Client: The target is a DUF7742 domain-containing protein from Rhodobacterales, possibly just one domain of it: MRPVQLADLEIAARVVAAQPAPARRAMVKLLCDQADMADIYRLGCGLAHPKFGTGTLMSAAMKHPQPVKPATSEPAFLTSLALLCAHLGGITPVDM

The starting nanobody is: EVQLVESGGGLVQAGGSLRLSCVASGITLEDRYLAWYRQPPGNERDWVATISSTMTLYADSVKGRFTVSRDNAKNTLYLQMNSLEPEDTATYYCWDYKLKIWGQGTLVTVSS

Modelled complex:
Amino acid sequence: MRPVQLADLEIAARVVAAQPAPARRAMVKLLCDQADMADIYRLGCGLAHPKFGTGTLMSAAMKHPQPVKPATSEPAFLTSLALLCAHLGGITPVDM
Amino acid sequence: EVQLVESGGGLVQAGGSLRLSCVASGITLEDRYLAWYRQPPGNERDWVATISSTMTLYADSVKGRFTVSRDNAKNTLYLQMNSLEPEDTATYYCWDYKLKIWGQGTLVTVSS
């Protein structure tokens, strides 16, 4: 994927936090895979991928349903952000 | 030392099929982002196909004709090429996204 900015992490963490807790790790992997595949697509043909975006984590996350409620708990967001950071850093997440 | 070695290239008539192989050593191909590229004679290297653990992508020029796959037990990436056209004539390379490394290439010549 293209270099990750703080705004990428915020948007992606909201999408992950909208998932049931058991599905969050899978969603993290999916978003990162989509961003990486879109980056390779852009490098190959110079175009944004219609389903996966431009190769940024934000653009991949924006292809998923955005939370429409403020019901995402701060713990759910913080846990999801930690899962994203651990995945991107190549480390095992600490139990939160 | 990490190496990618392509094979299976050759001369084939238009409408024919070939299967290319890319054998890896020094790394395990499972869960990696891998791609096929091709360089037609006298032209720039063009993207063909990409595979990850969850999905595959194809250039529009090869969709429906080419299939990328991976055999983790053999540590090998494949490109199945069907309905070959003279425009598919190129040296084909495998590529690892993480390490940014290329194989040596295998030549495919499609005769009319």
């Amino acid at each position: 994927m293209r270099p990750v900015q703080l705004a990428d992490l915020e948007i992606a963490a909201r999408v992950v936090a909208a998932q049931p807790a058991p599905a969050r790790r899978a969603m993290v992997k999916l978003l990162c895979d989509q961003a990486d595949m879109a980056d390779i697509y852009r490098l190959g043909c110079g175009l944004a991928h219609p389903k996966f975006g431009t190769g940024t984590l934000m653009s991949a996350a924006m292809k998923h349903p955005q939370p429409v409620k403020p019901a995402t708990s701060e713990p759910a967001f913080l846990t999801s952000l930690a899962l994203l950071c651990a995945h991107l850093g190549g480390i095992t997440p600490v139990d939160m | 030392e990490v190496q990618l070695v392509e094979s299976g290239g050759g001369l084939v008539q238009a409408g024919g099929s070939l299967r290319l192989s890319c054998v890896a050593s020094g790394i395990t191909l499972e869960d990696r982002y891998l791609a096929w590229y091709r360089q037609p004679p006298g032209n720039e290297r063009d993207w063909v196909a990409t595979i990850s653990s969850t999905m595959t992508l194809y250039a529009d020029s090869v969709k429906g004709r080419f299939t990328v796959s991976r055999d983790n037990a053999k540590n090998t990436l494949y490109l199945q090429m069907n309905s070959l056209e003279p425009e598919d004539t190129a040296t084909y390379y495998c590529w690892d996204y993480k390490l940014k490394i290329w194989g040596q290439g295998t030549l495919v010549t499609v005769s009319s």

Consultant: All structures and binding changes here are computational predictions, unconfirmed by measurement.

Client: Numbering sequentially along each chain, the first design is Y33R in CDR1. The binder's Tyr33 hydrogen-bonds to the target's Asp33 and Asp36 and touches Met37 and Ile40. Does predicted binding improve?

Consultant: Yes, it improves, making this the current lead. Arg33 forms salt bridges with both aspartates, so positive charge probably suits this acidic stretch of helix.

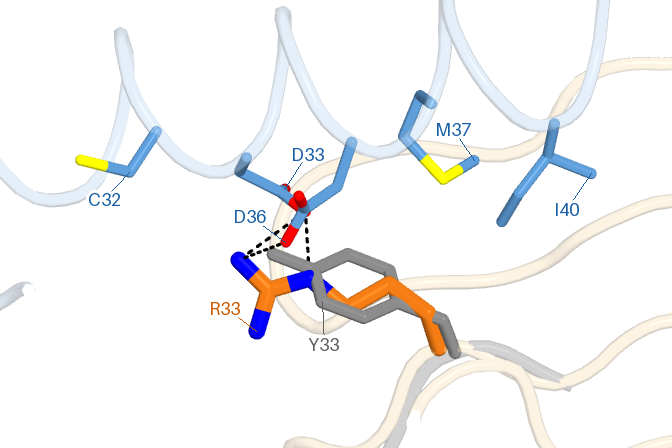
Y33R beside target Asp33 and Asp36, with the old side chain gray, the new one orange and target residues blue. In every panel, a dashed line is a polar contact in that particular model; the text follows the consensus of the predictions, so the two can differ.

Client: In CDR3, Tyr97 hydrogen-bonds to the target's Asp39 and Met1 backbone and rests against Asp36 and Ile40. Does Y97R weaken or strengthen the modelled association?

Consultant: It strengthens it, and Arg97 joins the current lead. The Met1 bond goes, as does binder Trp95's contact with target Ile40, but salt bridges to Asp36 and Asp39 apparently more than compensate.

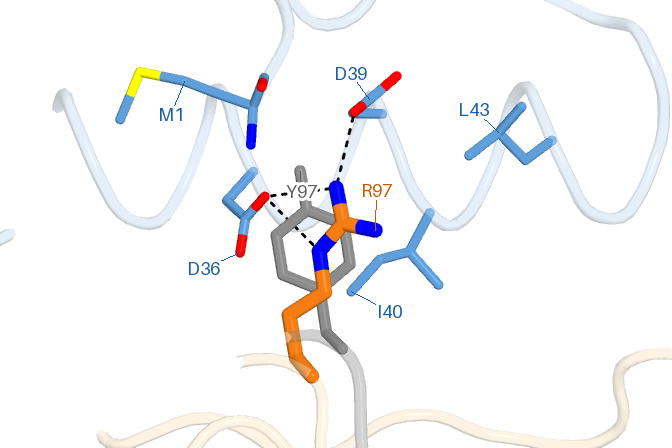
Y97R near target Met1, Asp36 and Asp39.

Client: Met55 in CDR2 lies against the target's Asp33, Gln34, Met37 and Phe52. Does M55H confer better predicted recognition?

Consultant: No, it is about the same, so Met55 stays. Histidine keeps only the Phe52 contact, while binder Leu57 also reaches that ring, perhaps offsetting the loss.

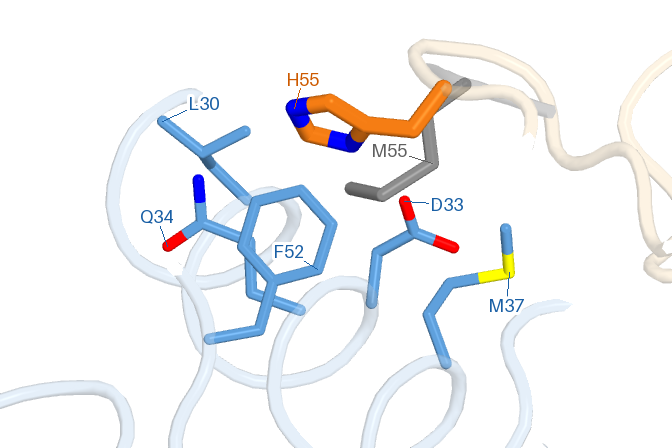
M55H with target Gln34, Met37 and Phe52.

Client: Tell me whether T50W, S52Y and T54R together affect binding. In CDR2, Thr50 touches target Met37 and Ile40, Ser52 touches Met37, and Thr54 touches Leu30. Both Ser52 and Thr54 hydrogen-bond to Asp33.

Consultant: They seem to: predicted binding weakens sharply, with no reliable docking. Larger side chains may crowd the target helix, though none can be blamed individually.

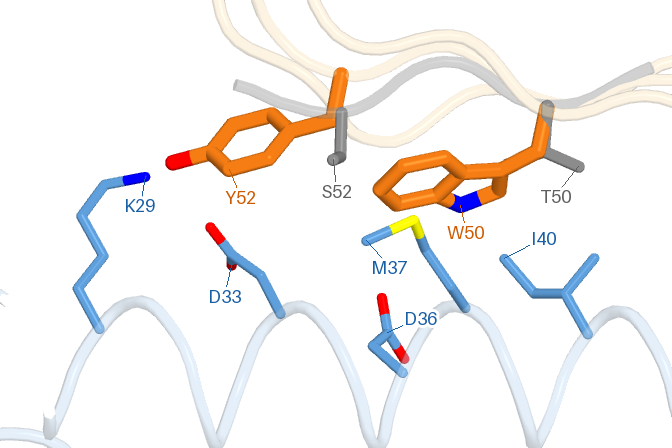
T50W and S52Y near target Asp33, Met37 and Ile40.

Client: Arg33 pairs with target Asp33 and Asp36. Against the current lead, does R33Q improve computed binding?

Consultant: No, it declines steeply. Glutamine keeps only a contact with Met37, and binder Arg97 also loses its salt bridge to Asp39. A neutral amide seems a poor stand-in for the charge.

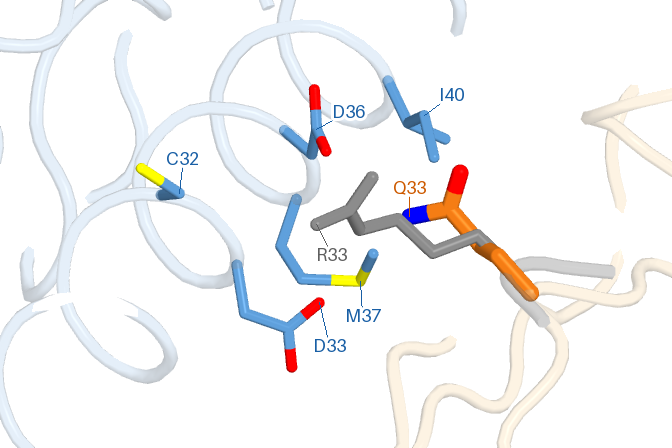
R33Q beside target Asp33, Asp36 and Met37.

Client: Does T54P weaken or strengthen the association? It replaces the threonine that touches target Leu30 and hydrogen-bonds to Asp33.

Consultant: It is predicted to weaken it greatly, leaving the binding mode uncertain. Proline cannot donate a hydrogen bond and may also distort the loop.

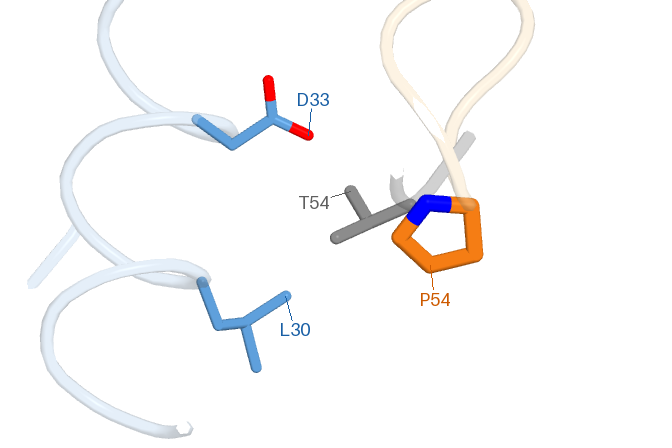
T54P, overlaid on the earlier design's pose, near target Leu30 and Asp33.

Client: Does T54A, at that same contact with Leu30 and Asp33, confer improved recognition?

Consultant: No, predicted recognition is far worse, and no dependable complex emerges. Alanine lacks proline's backbone constraint, so the missing polar side chain is the likelier shared cause.

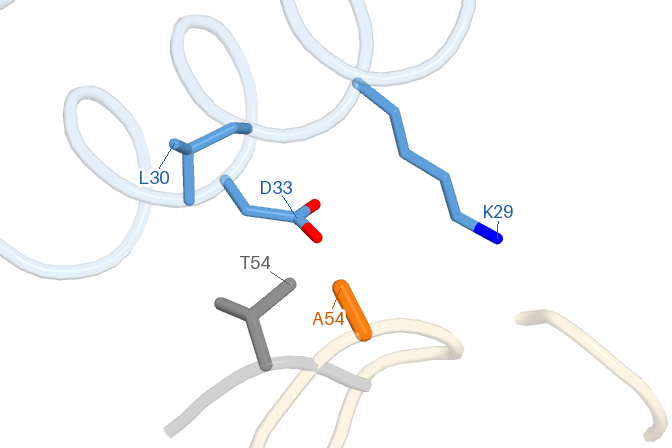
T54A near target Leu30 and Asp33.

Client: Tell me whether T56W, L57F and R97N affect binding. In CDR2, Thr56 only grazes target Met37, while Leu57 nestles against Met37, Tyr41 and His49. Arg97 pairs with Asp36 and Asp39.

Consultant: They seem to: modelled binding is much weaker, with no settled placement. Lost charge, added bulk or both could be responsible.

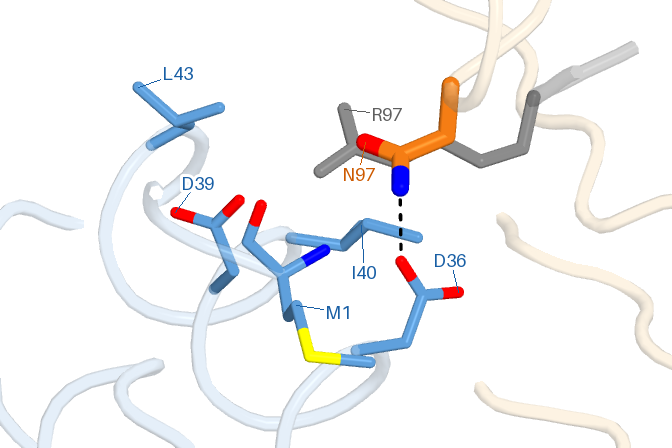
R97N near target Asp36 and Asp39.

Client: Ser52 hydrogen-bonds to target Asp33 and touches Met37. Does S52L improve on the current lead?

Consultant: No, predicted binding falls heavily, and the nanobody's position becomes unclear. Leucine removes the hydroxyl and probably needs more room than this spot offers.

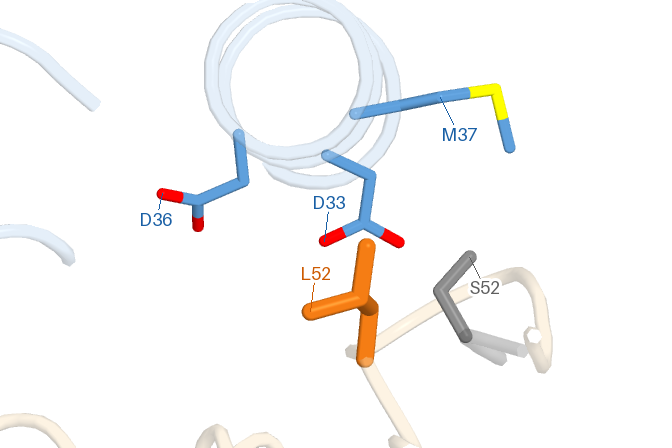
S52L beside target Asp33 and Met37.

Client: Do R33D, T50M and R97M together weaken or strengthen the association? The arginines cover target Asp33, Asp36 and Asp39, and Thr50 meets Met37 and Ile40.

Consultant: They weaken it drastically in the prediction, which offers no trustworthy complex. Removing both positive charges and facing aspartates with another aspartate plausibly hurts, but the individual effects are unresolved.

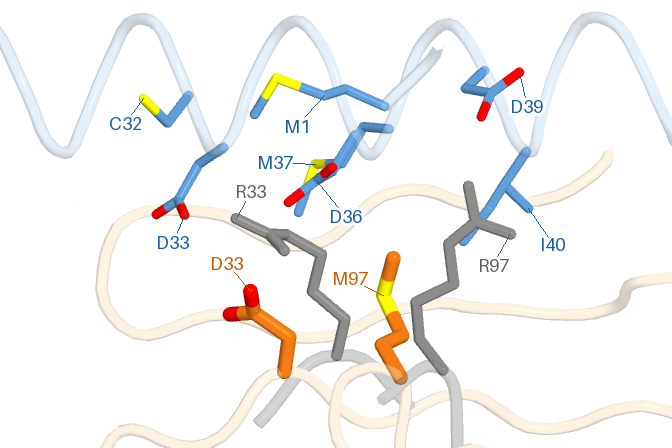
R97M and R33D near target Asp33, Asp36 and Asp39.

Client: Do T54N, M55H and T56E confer improved recognition? Thr54 contacts target Leu30 and Asp33, Met55 spans Asp33, Gln34, Met37 and Phe52, and Thr56 skims Met37.

Consultant: Yes, predicted recognition improves, and all three enter the current lead. Asn54 preserves threonine's contacts, His55 hydrogen-bonds to Gln34 and touches Phe52, and binder Leu57 reaches Phe52 too. Glu56 remains peripheral. The new bond may help, but M55H alone made little difference, so the credit belongs to the combination.

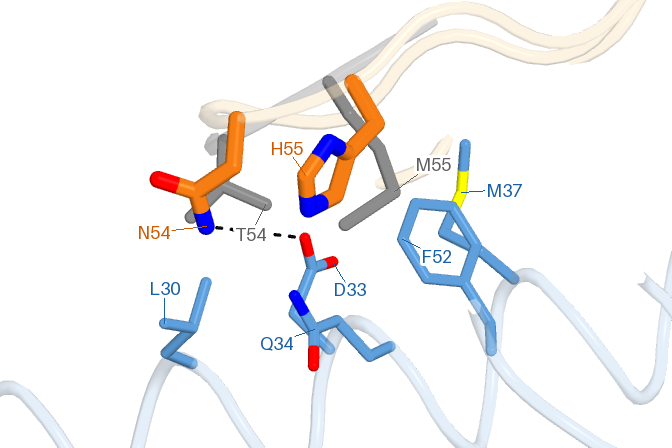
M55H and T54N with target Leu30, Asp33, Gln34 and Phe52.

Client: Tell me whether R33Q affects binding in this background, where Arg33 still pairs with target Asp33 and Asp36.

Consultant: It seems to: predicted binding is again far weaker, now without a credible docked arrangement. The revised CDR2 apparently cannot make up for those salt bridges.

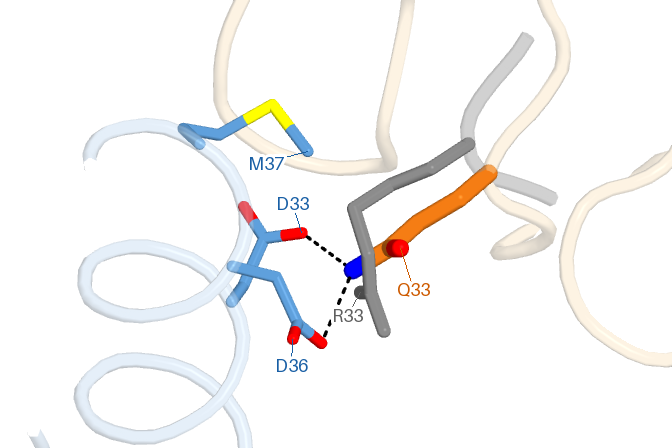
R33Q near target Asp33, Asp36 and Met37.

Client: The binder's Leu29, in CDR1, has no consistent target contact. Does L29I bind better than the current lead?

Consultant: No, computed binding is on a par, and Leu29 stays. Isoleucine makes no lasting contact either, as suits a conservative substitution outside the interface.

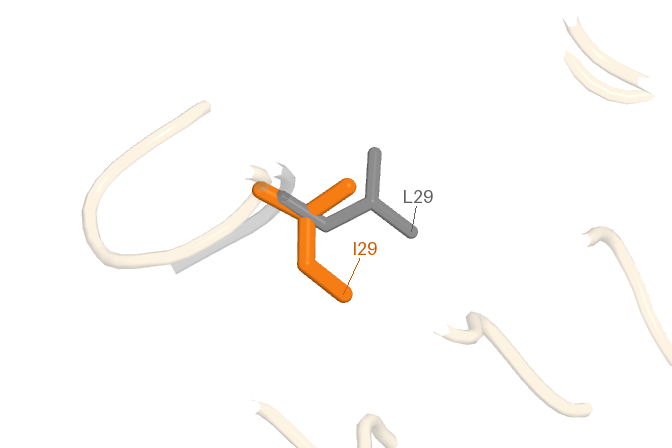
L29I, with no target residue close enough to be drawn.

Client: Does S52H weaken or strengthen the association, given serine's bond to target Asp33 and contact with Met37?

Consultant: The model has it much weaker, with the docking unresolved. Histidine can hydrogen-bond, yet fares poorly like leucine, suggesting that small size matters here.

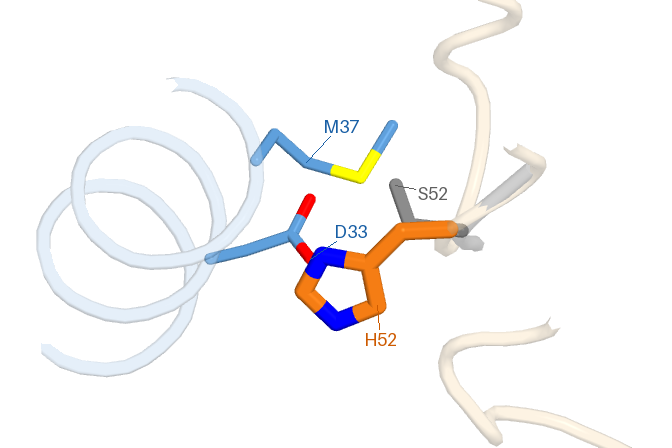
S52H, overlaid on the earlier design's pose, beside target Asp33 and Met37.

Client: His55 bonds to target Gln34 and leans on Phe52. Does H55R confer improved recognition?

Consultant: No, predicted recognition worsens greatly, and no convincing complex forms. Methionine and histidine are both accepted, so arginine's length and charge may clash with this partly hydrophobic patch.

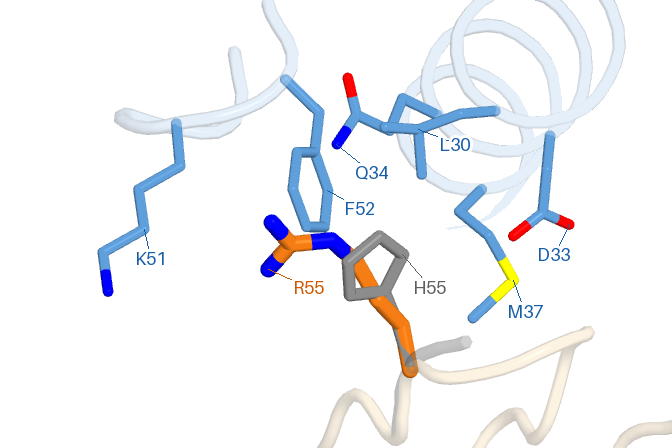
H55R, overlaid on the earlier design's pose, near target Gln34, Met37 and Phe52.

Client: Tell me whether R33Y affects binding. It restores the original tyrosine in place of the arginine that bridges target Asp33 and Asp36.

Consultant: It seems to: expected binding drops sharply, with no secure placement. Tyrosine could hydrogen-bond there in the starting design, but both neutral residues tried trail arginine, pointing again to charge.

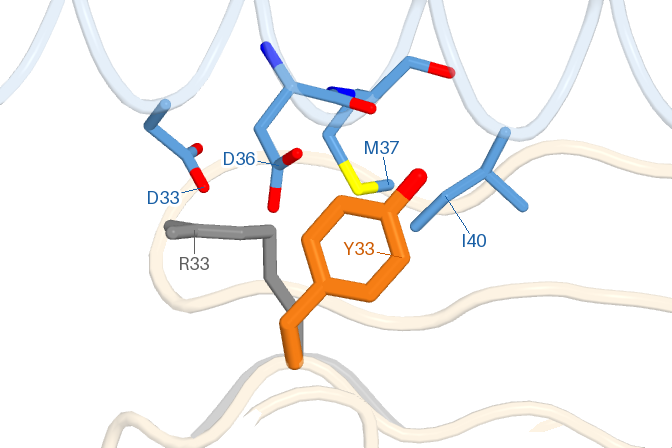
R33Y, overlaid on the earlier design's pose, near target Asp33 and Asp36.

Client: Do L29I, N54T and H55I improve on the current lead? Leu29 has no regular partner, Asn54 contacts target Leu30 and Asp33, and His55 contacts Gln34 and Phe52.

Consultant: No, predicted binding is comparable, so the lead stands. Ile29 stays out of the interface, and Thr54 keeps the Asp33 bond. Ile55 lies against Asp33, Gln34, Met37 and Phe52, and this broader packing may replace histidine's hydrogen bond.

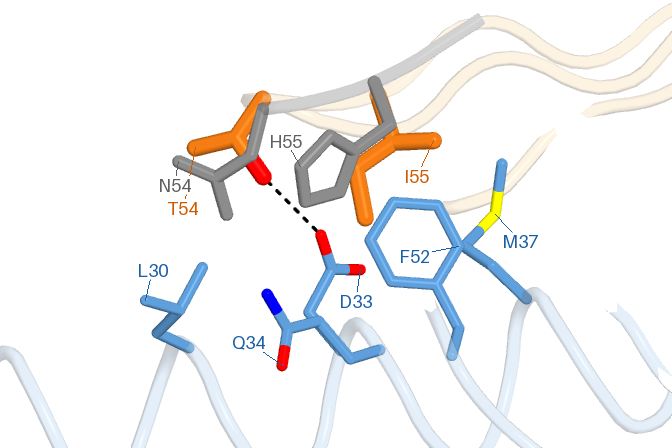
H55I and N54T with target Asp33, Gln34, Met37 and Phe52.

Client: Do N54T, H55V and R97Y weaken or strengthen the association? Asn54 bonds to target Asp33, His55 bonds to Gln34, and Arg97 pairs with Asp36 and Asp39.

Consultant: They weaken it considerably in the prediction. Thr54 retains the Asp33 bond, Val55 touches only Met37 and Phe52, and Tyr97 trades the salt bridges for hydrogen bonds to Asp39 and the Met1 backbone. That trade probably costs, given the earlier Y97R result, but valine may contribute.

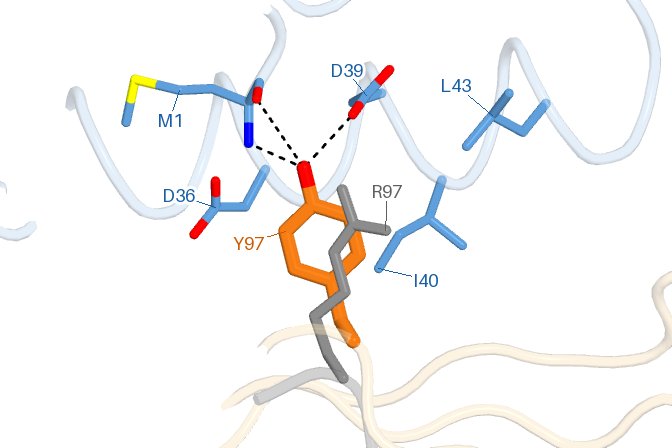
R97Y near target Met1, Asp36 and Asp39.

Client: Which design is best overall?

Consultant: The one carrying Y33R, T54N, M55H, T56E and Y97R. It is predicted to bind far better than the start, with a confidently modelled interface: EVQLVESGGGLVQAGGSLRLSCVASGITLEDRRLAWYRQPPGNERDWVATISSNHELYADSVKGRFTVSRDNAKNTLYLQMNSLEPEDTATYYCWDRKLKIWGQGTLVTVSS

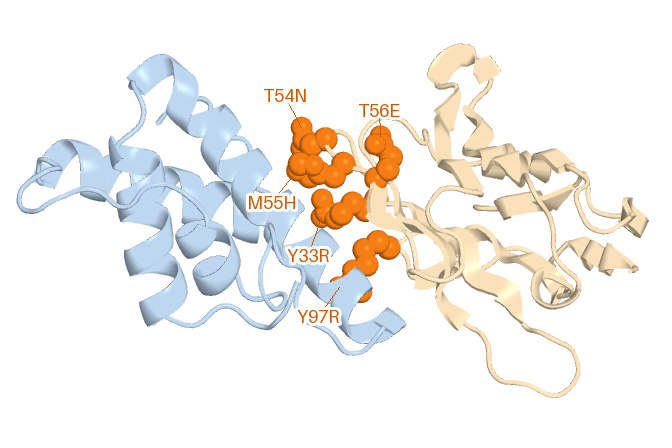
The whole final complex, with the target pale blue, the binder pale orange and side chains that differ from the start as orange spheres.

Client: What does this target want from a binder?

Consultant: The predictions favor arginines at binder positions 33 and 97, facing the target's Asp33, Asp36 and Asp39. In CDR2, they favor a small serine at 52 and asparagine or threonine at 54, each hydrogen-bonding to Asp33. Position 55 accepts histidine, methionine or isoleucine against target Phe52.

The binder's framework Trp47, together with Thr50 and Leu57, covers the hydrophobic surface around target Met37, Ile40 and Tyr41, though none was varied alone, and Glu56's contribution is unresolved. The predictions argue against giving up either arginine, enlarging position 52, placing alanine or proline at 54, or putting arginine at 55.